Client: The target is a phage tail assembly protein from Neisseriaceae: MAKLKFQPNPTFKLLVSVPIAGQLEDEEVTFTVKYLTRKQLGEMVEKADESLYDYLCRSLKYLVVGWDLDVEFNEQNLDILLDNYPQIPERFKDKYLKEYLGNAEKN

The starting nanobody, numbered sequentially rather than by an antibody scheme, is: QVQLQESGGGLVQAGGSLRLSCAASGNIFVFLSLGWYRQAPGKEREFVAAISDSGKTYYADSVKGRFTISRDNAKNTVYLQMNSLKPEDTAVYYCASFFRTYWGQGTQVTVSS

The two are predicted to dock like this:
């Protein structure tokens, strides 16, 4: 059993499943995401004049620093991905929160 | 189980005041930041105010200067003080956790002219 690091890794991998129109099986993307401390997570608040979608997209863009897709990770390609698959922001936030709330489920 | 429970709604005359409460229980991550939202009949649910863990506050333009969000960490409760109420503030008011993941059941606020 590995010993707890006093300083967490700055990033971790997050597997997100995406429903595909006309297909029974979801497809997956693995993001590399920032590890936020409890205090940092507590500052991720909705701002005035945002839709839910805009809030979730802004949060995703803040957290994601990489992916396993066959195209270059950059802001333009991330915008294209989110436009192509508008289900991603909600699926992403559910998976991210699960890492904090569902630690017992991993064991 | 995560739960958010609103209270403090009611009927009030225009120009009056109400204080809403949102009590959080279950997981400490639910209380990290909370927001208030409202939905009038036939309209979409809209953002009202939010407060971060450190106490930074954000308000919709329509309520700035009239509404104040605050938190009491000892009670795991967030408040919405609503002053100078107008008939257009009539709505069901909901609290929700960050990312709008967990919701309360709502409390009715009715402002009569």
């Amino acid at each position: 059993m590995a010993k707890l690091k006093f300083q967490p890794n700055p990033t971790f991998k997050l597997l997100v499943s995406v429903p595909i129109a006309g297909q029974l099986e979801d497809e997956e993307v693995t993001f590399t995401v920032k590890y936020l401390t409890r205090k940092q997570l507590g500052e991720m608040v909705e701002k005035a004049d945002e839709s839910l979608y805009d809030y979730l997209c802004r949060s995703l863009k803040y957290l994601v620093v990489g992916w396993d897709l066959d195209v270059e990770f950059n802001e333009q390609n991330l915008d294209i991905l989110l436009d192509n698959y508008p289900q991603i922001p909600e699926r992403f936030k559910d998976k991210y929160l699960k890492e904090y709330l569902g630690n017992a489920e991993k064991n | 189980q995560v739960q958010l429970q609103e209270s403090g709604g009611g009927l009030v005359q225009a120009g009056g005041s109400l204080r809403l409460s949102c009590a959080a229980s279950g997981n400490i991550f639910v209380f990290l930041s909370l927001g208030w939202y409202r939905q009038a009949p036939g309209k979409e649910r809209e953002f009202v105010a939010a407060i971060s863990d450190s106490g930074k506050t954000y308000y919709a333009d329509s309520v700035k200067g009239r509404f104040t969000i605050s938190r009491d960490n000892a009670k795991n409760t967030v408040y919405l003080q609503m002053n100078s109420l107008k008939p257009e503030d009539t709505a069901v008011y909901y609290c929700a956790s960050f990312f709008r993941t967990y919701w309360g059941q709502g409390t009715q606020v009715t402002v009569s002219s």

Consultant: All structures and binding effects here are inferred by computation, not measured.

Client: What does the first step, Phe99Tyr/Arg100Ile in the binder's CDR3, do?

Consultant: It is predicted to bind far worse than the start, our initial reference. There, Phe99 nestles among target Met44, Tyr55, Leu56, Ser59, Lys93 and Leu97, while Arg100 forms a salt bridge with target Glu46. The variant cannot be placed reliably, so a buried hydroxyl and a missing charge are only possible causes.

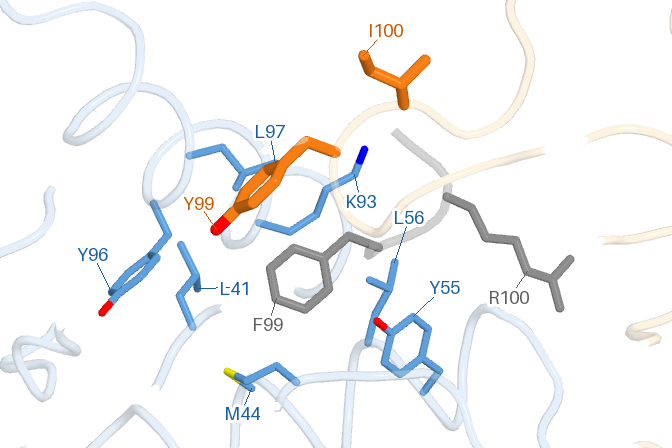
Phe99Tyr/Arg100Ile is overlaid on the reference pose near target Met44, Tyr55 and Leu97, with old side chains gray, new ones orange and target residues blue. Each close-up shows one of several predicted models, with close polar atoms joined by dashes; the discussion ignores those that don't recur across predictions.

Client: And Ser52Asn/Phe99His, in CDR2 and CDR3?

Consultant: That pair is expected to hurt greatly. In the reference, Ser52 hydrogen-bonds to target Glu43, and Phe99 fills a largely hydrophobic site that may suit polar histidine poorly. No dependable binding geometry emerges, and neither mutation can be blamed alone.

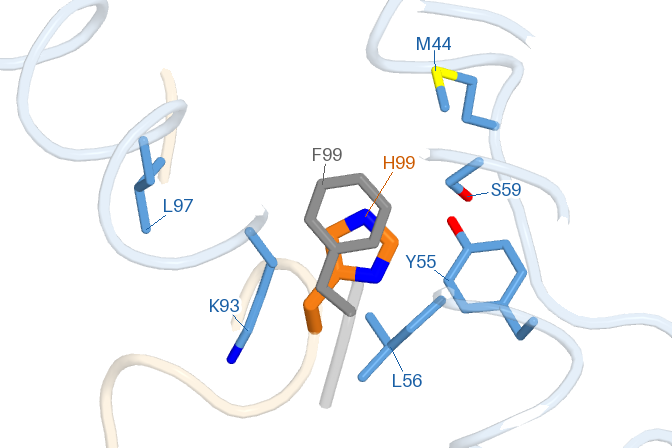
Phe99His is shown with target Met44, Tyr55, Leu56 and Leu97.

Client: What about Ser52Thr by itself?

Consultant: It is inferior by the score, so the start remains the reference. Threonine keeps the hydrogen bond to target Glu43 and adds contact with Val45. Those contacts do not explain the loss.

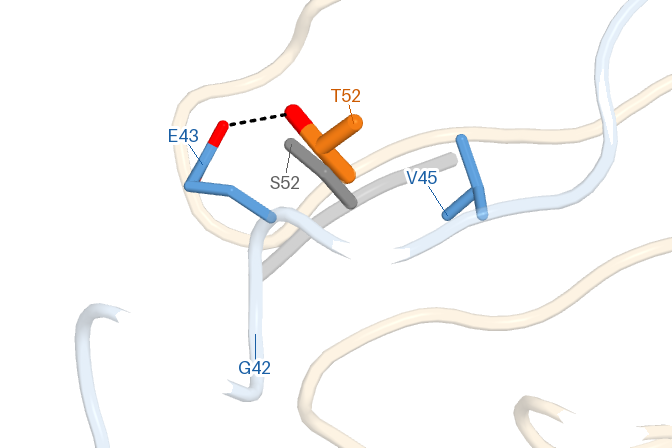
Ser52Thr appears beside target Gly42, Glu43 and Val45.

Client: How does Asp53Ile/Tyr102Thr, in CDR2 and CDR3, fare?

Consultant: It is predicted to strengthen binding and becomes the reference. Asp53 has a salt bridge to target Arg38 but also lies near the negative Glu43. Isoleucine gives up the bridge, keeps the backbone hydrogen bond to target Gly42, and rests against Lys39 and Glu43. Relieving the repulsion may outweigh the lost bridge. Binder position 102 makes no lasting contact either way, but neighbouring Thr101 gains packing against target Lys93, so the credit cannot be assigned.

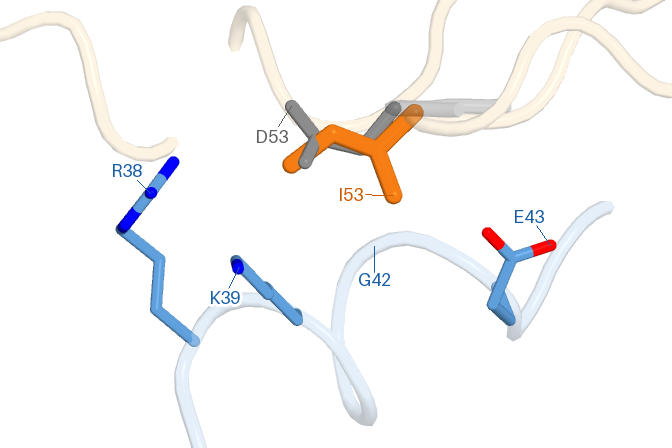
Asp53Ile is shown with target Arg38, Lys39, Gly42 and Glu43.

Client: What happens next door with Ser54Asp?

Consultant: It is predicted to destabilize the complex severely. Ser54 hydrogen-bonds to target Glu43 through both backbone and side chain. Aspartate retains only the backbone bond and brings two carboxylates together, where they probably repel.

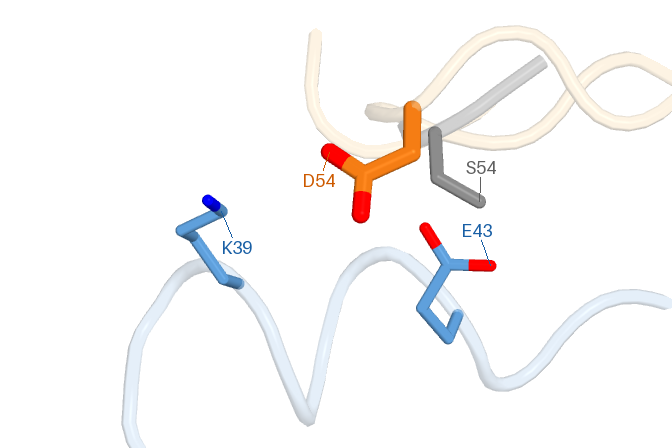
Ser54Asp is drawn with target Lys39 and Glu43.

Client: And Ile53Leu?

Consultant: The two are about level by the score, so isoleucine stays. Leucine touches target Arg38 instead of Lys39 and Glu43, while the backbone bond to Gly42 persists. The exact branching seems to matter little here.

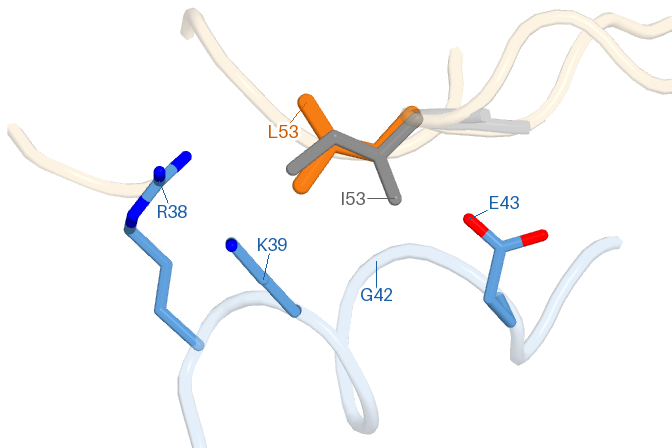
Ile53Leu appears with target Arg38, Lys39, Gly42 and Glu43.

Client: What comes of Tyr59Arg/Phe99Leu, in CDR2 and CDR3?

Consultant: This step is predicted to weaken binding. Either residue at binder position 59 only grazes target Ala48. Leu99 still reaches target Tyr55 and Lys93 but loses Met44, Leu56, Ser59, Leu97 and the backbone bond to Tyr55. An underfilled site is a plausible cause, though the mutations are not separated.

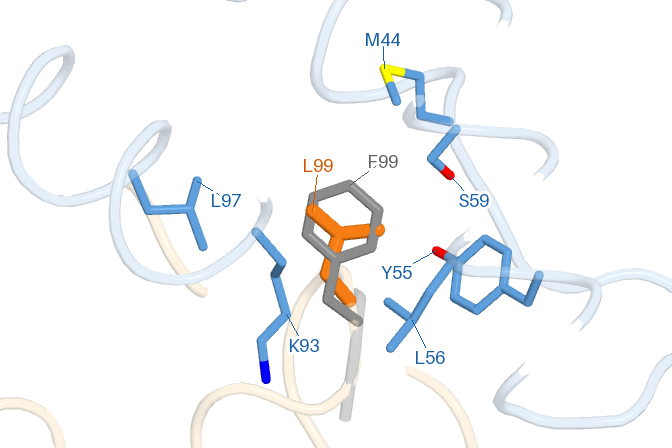
Phe99Leu is shown among target Tyr55, Leu56, Lys93 and Leu97.

Client: How about Ser33Asp/Arg100Glu, in CDR1 and CDR3?

Consultant: It is far inferior by the score. In the reference, Ser33 lies against target Val45, and Arg100 pairs with target Glu46 while touching Leu52. The variant has no trustworthy placement, but adding two negative charges near an acidic stretch could well be unfavorable.

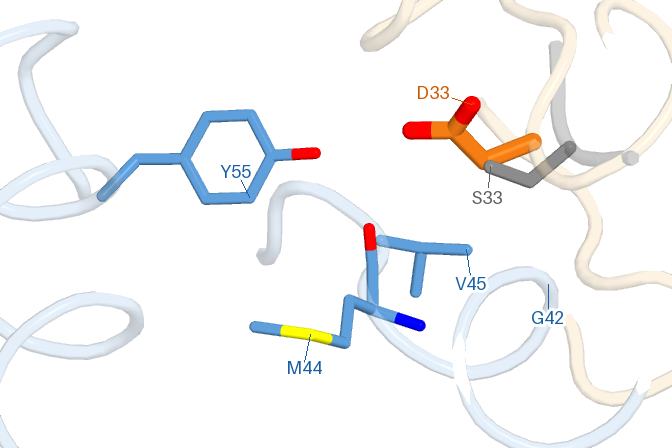
Ser33Asp is overlaid on the reference pose near target Met44, Val45 and Tyr55.

Client: What does Ile53Leu/Tyr58Asn do in CDR2?

Consultant: It is predicted to bind better, and both mutations are carried forward. Tyr58 leans on target Val45 and Lys47; asparagine keeps the Lys47 contact and hydrogen-bonds to the Glu46 backbone. Binder Ser33 gains a bond to the target's Met44 backbone, although Phe99 loses its bond to target Tyr55 and its contact with Leu97. Since Ile53Leu alone is neutral, Asn58 probably drives the gain, perhaps because its amide suits exposed loop backbone.

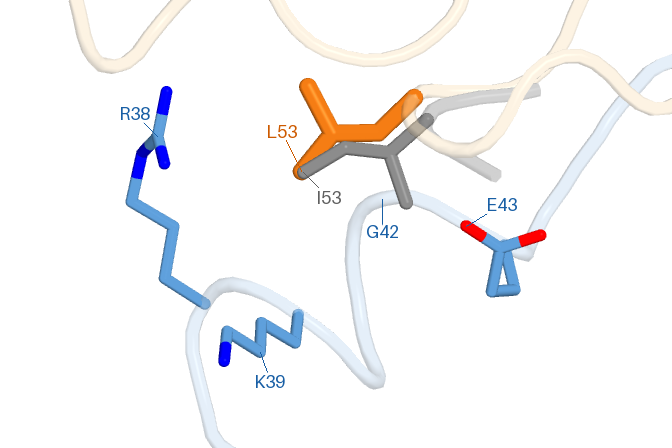
Ile53Leu is drawn beside target Arg38, Lys39, Gly42 and Glu43.

Client: And Phe29Gln in CDR1?

Consultant: Predicted binding is essentially unchanged, and the reference keeps Phe29. Its ring contacts target Arg38, Tyr100 and Leu101, whereas Gln29 makes just a backbone hydrogen bond to Arg38. Either that bond compensates or the ring contributes little.

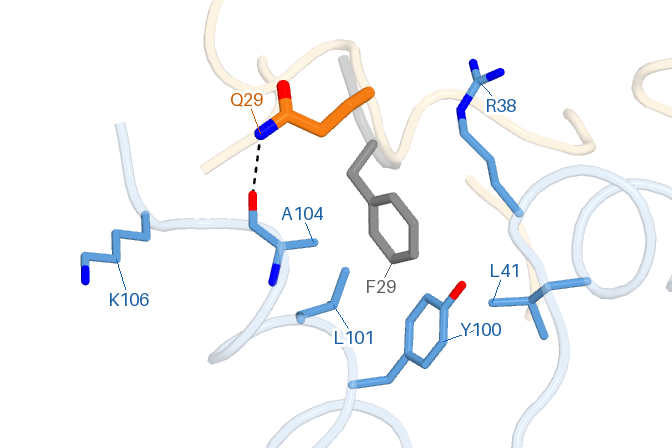
Phe29Gln appears with target Arg38, Tyr100 and Leu101.

Client: What about Leu32Phe/Ser33Ala in the same loop?

Consultant: That is expected to hurt. Phe32 keeps target Leu41 but trades Arg38 and Gly42 for Leu97, and binder Phe29 loses target Tyr100 and Leu101. Ala33 still touches target Val45 but has no hydroxyl for the Met44 backbone. The added bulk, the missing bond or both could be responsible.

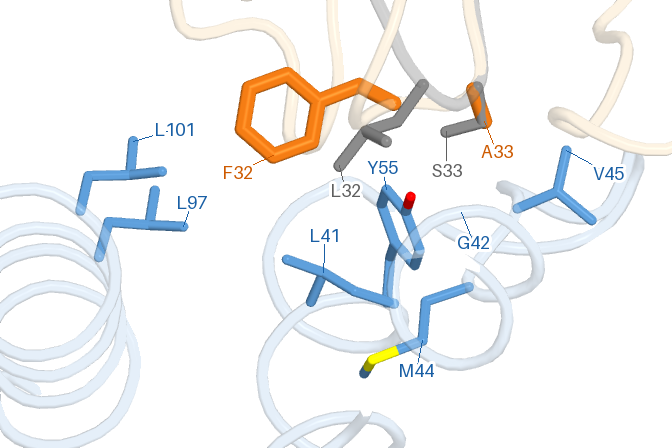
Leu32Phe/Ser33Ala is shown with target Leu41, Met44, Val45 and Leu97.

Client: How does Ala50Pro/Tyr59Phe in CDR2 compare?

Consultant: It roughly ties by the score and is not kept. Proline meets target Val45 more fully than alanine, while binder position 59 still only brushes target Ala48. Binder Asn58 gains a bond to that alanine's backbone, but Ser33 and Ser52 lose contact with target Val45, so the changes may cancel.

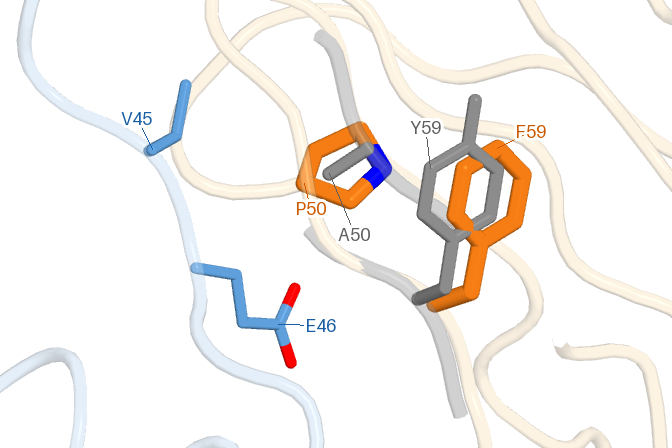
Ala50Pro/Tyr59Phe is drawn with target Val45 and Glu46.

Client: What does Val30Gly in CDR1 do?

Consultant: It is predicted to stabilize the complex and joins the reference. Neither residue contacts the target consistently, but binder Phe29 and Phe99 both gain contact with target Leu97. The effect looks indirect: glycine allows backbone angles that valine resists, which may let the loop settle differently.

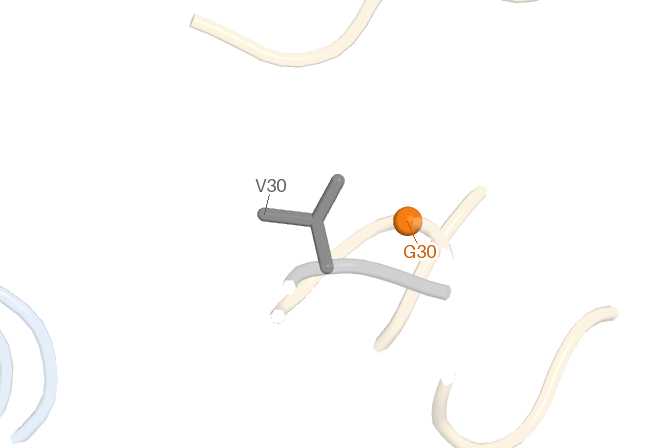
Val30Gly is shown with no target residue near enough to draw.

Client: Back in CDR2, what about Ser54Trp?

Consultant: It is predicted to weaken binding sharply. Tryptophan spreads over target Lys39, Gly42 and Glu43 and bonds to the Lys39 backbone. However, both Ser54 hydrogen bonds to Glu43 disappear, along with the one from binder Ser52. The new surface apparently cannot replace that network.

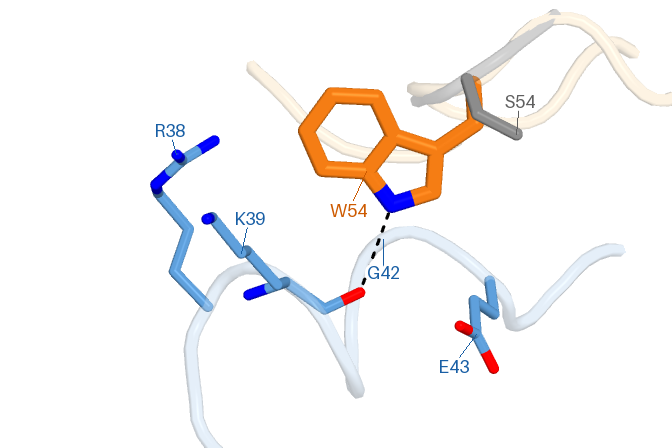
Ser54Trp appears beside target Lys39, Gly42 and Glu43.

Client: And Ile28Thr/Ser54Tyr, in CDR1 and CDR2?

Consultant: This variant is predicted to bind much worse. Thr28 loses isoleucine's contact with target Tyr100. Tyr54 covers the same target residues as tryptophan, and the hydrogen bonds to Glu43 vanish again. That resemblance points toward position 54, though Thr28 may contribute.

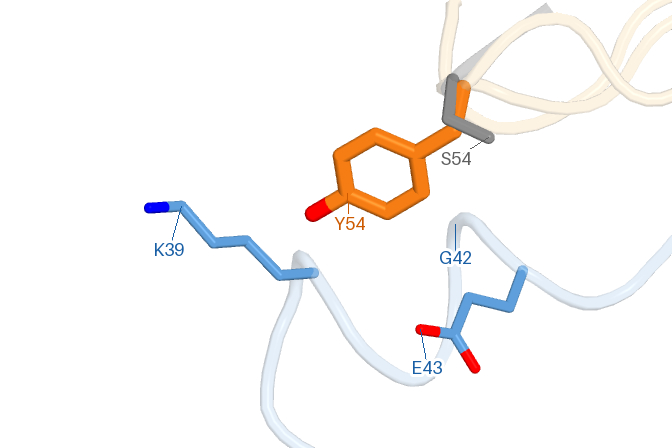
Ser54Tyr is shown with target Lys39, Gly42 and Glu43.

Client: What follows from Phe98Ser in CDR3?

Consultant: It is expected to hurt badly. Phe98 sits against target Leu41, Met44 and Leu97, whereas serine scarcely reaches Met44 and Tyr55. Binder Phe99 regains its contact with target Met44 and its backbone bond to Tyr55, but that seems too little to offset an uncovered hydrophobic patch.

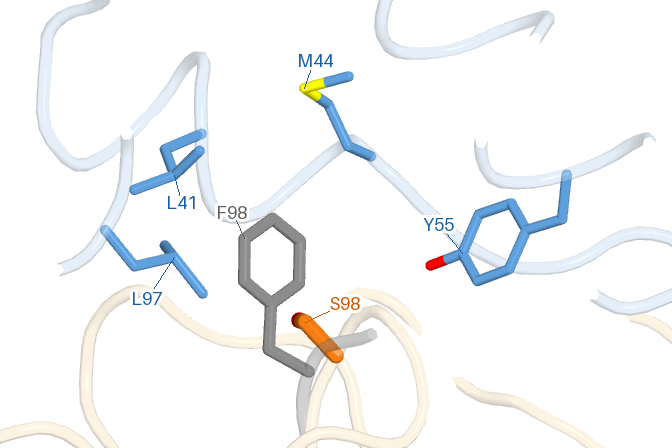
Phe98Ser is drawn with target Leu41, Met44, Tyr55 and Leu97.

Client: Which design is best overall?

Consultant: The one carrying Val30Gly/Asp53Leu/Tyr58Asn/Tyr102Thr, which is far superior to the start by the score and has a confidently modelled interface: QVQLQESGGGLVQAGGSLRLSCAASGNIFGFLSLGWYRQAPGKEREFVAAISLSGKTNYADSVKGRFTISRDNAKNTVYLQMNSLKPEDTAVYYCASFFRTTWGQGTQVTVSS

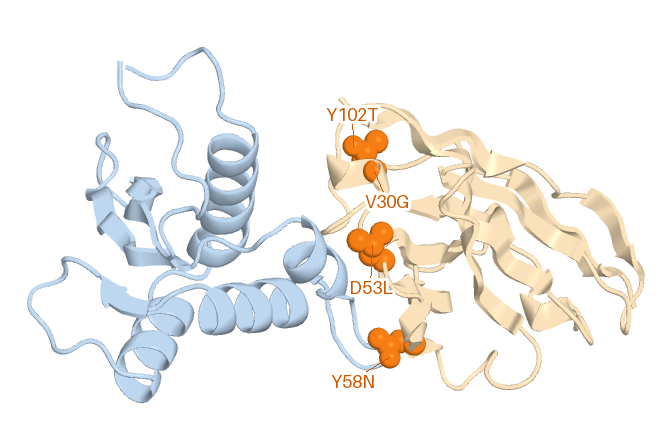
The whole final complex shows the target in pale blue and the binder in pale orange, with side chains that differ from the start as orange spheres.

Client: So what does this target want from a binder?

Consultant: The predictions favor large hydrophobic side chains against the target's helices. Binder Phe98, on target Leu41, Met44 and Leu97, has the clearest support. Phe99 also looks preferred, although its replacements all come with a second mutation.

Along target Glu43 to Glu46, they favor compact hydrogen-bonding residues: binder Ser52 and Ser54 for the Glu43 side chain, and Asn58 and possibly Ser33 for the loop backbone. Target Glu46 is also held by binder Tyr37 and the positive Arg100, though neither is tested alone. Binder position 53 accepts leucine or isoleucine, glycine is preferred to valine at 30, and position 29 tolerates glutamine.

They disfavor acidic residues near target Glu43 and probably Glu46, bulky rings at binder position 54, even an extra methyl at 52, and smaller or more polar replacements for the CDR3 phenylalanines.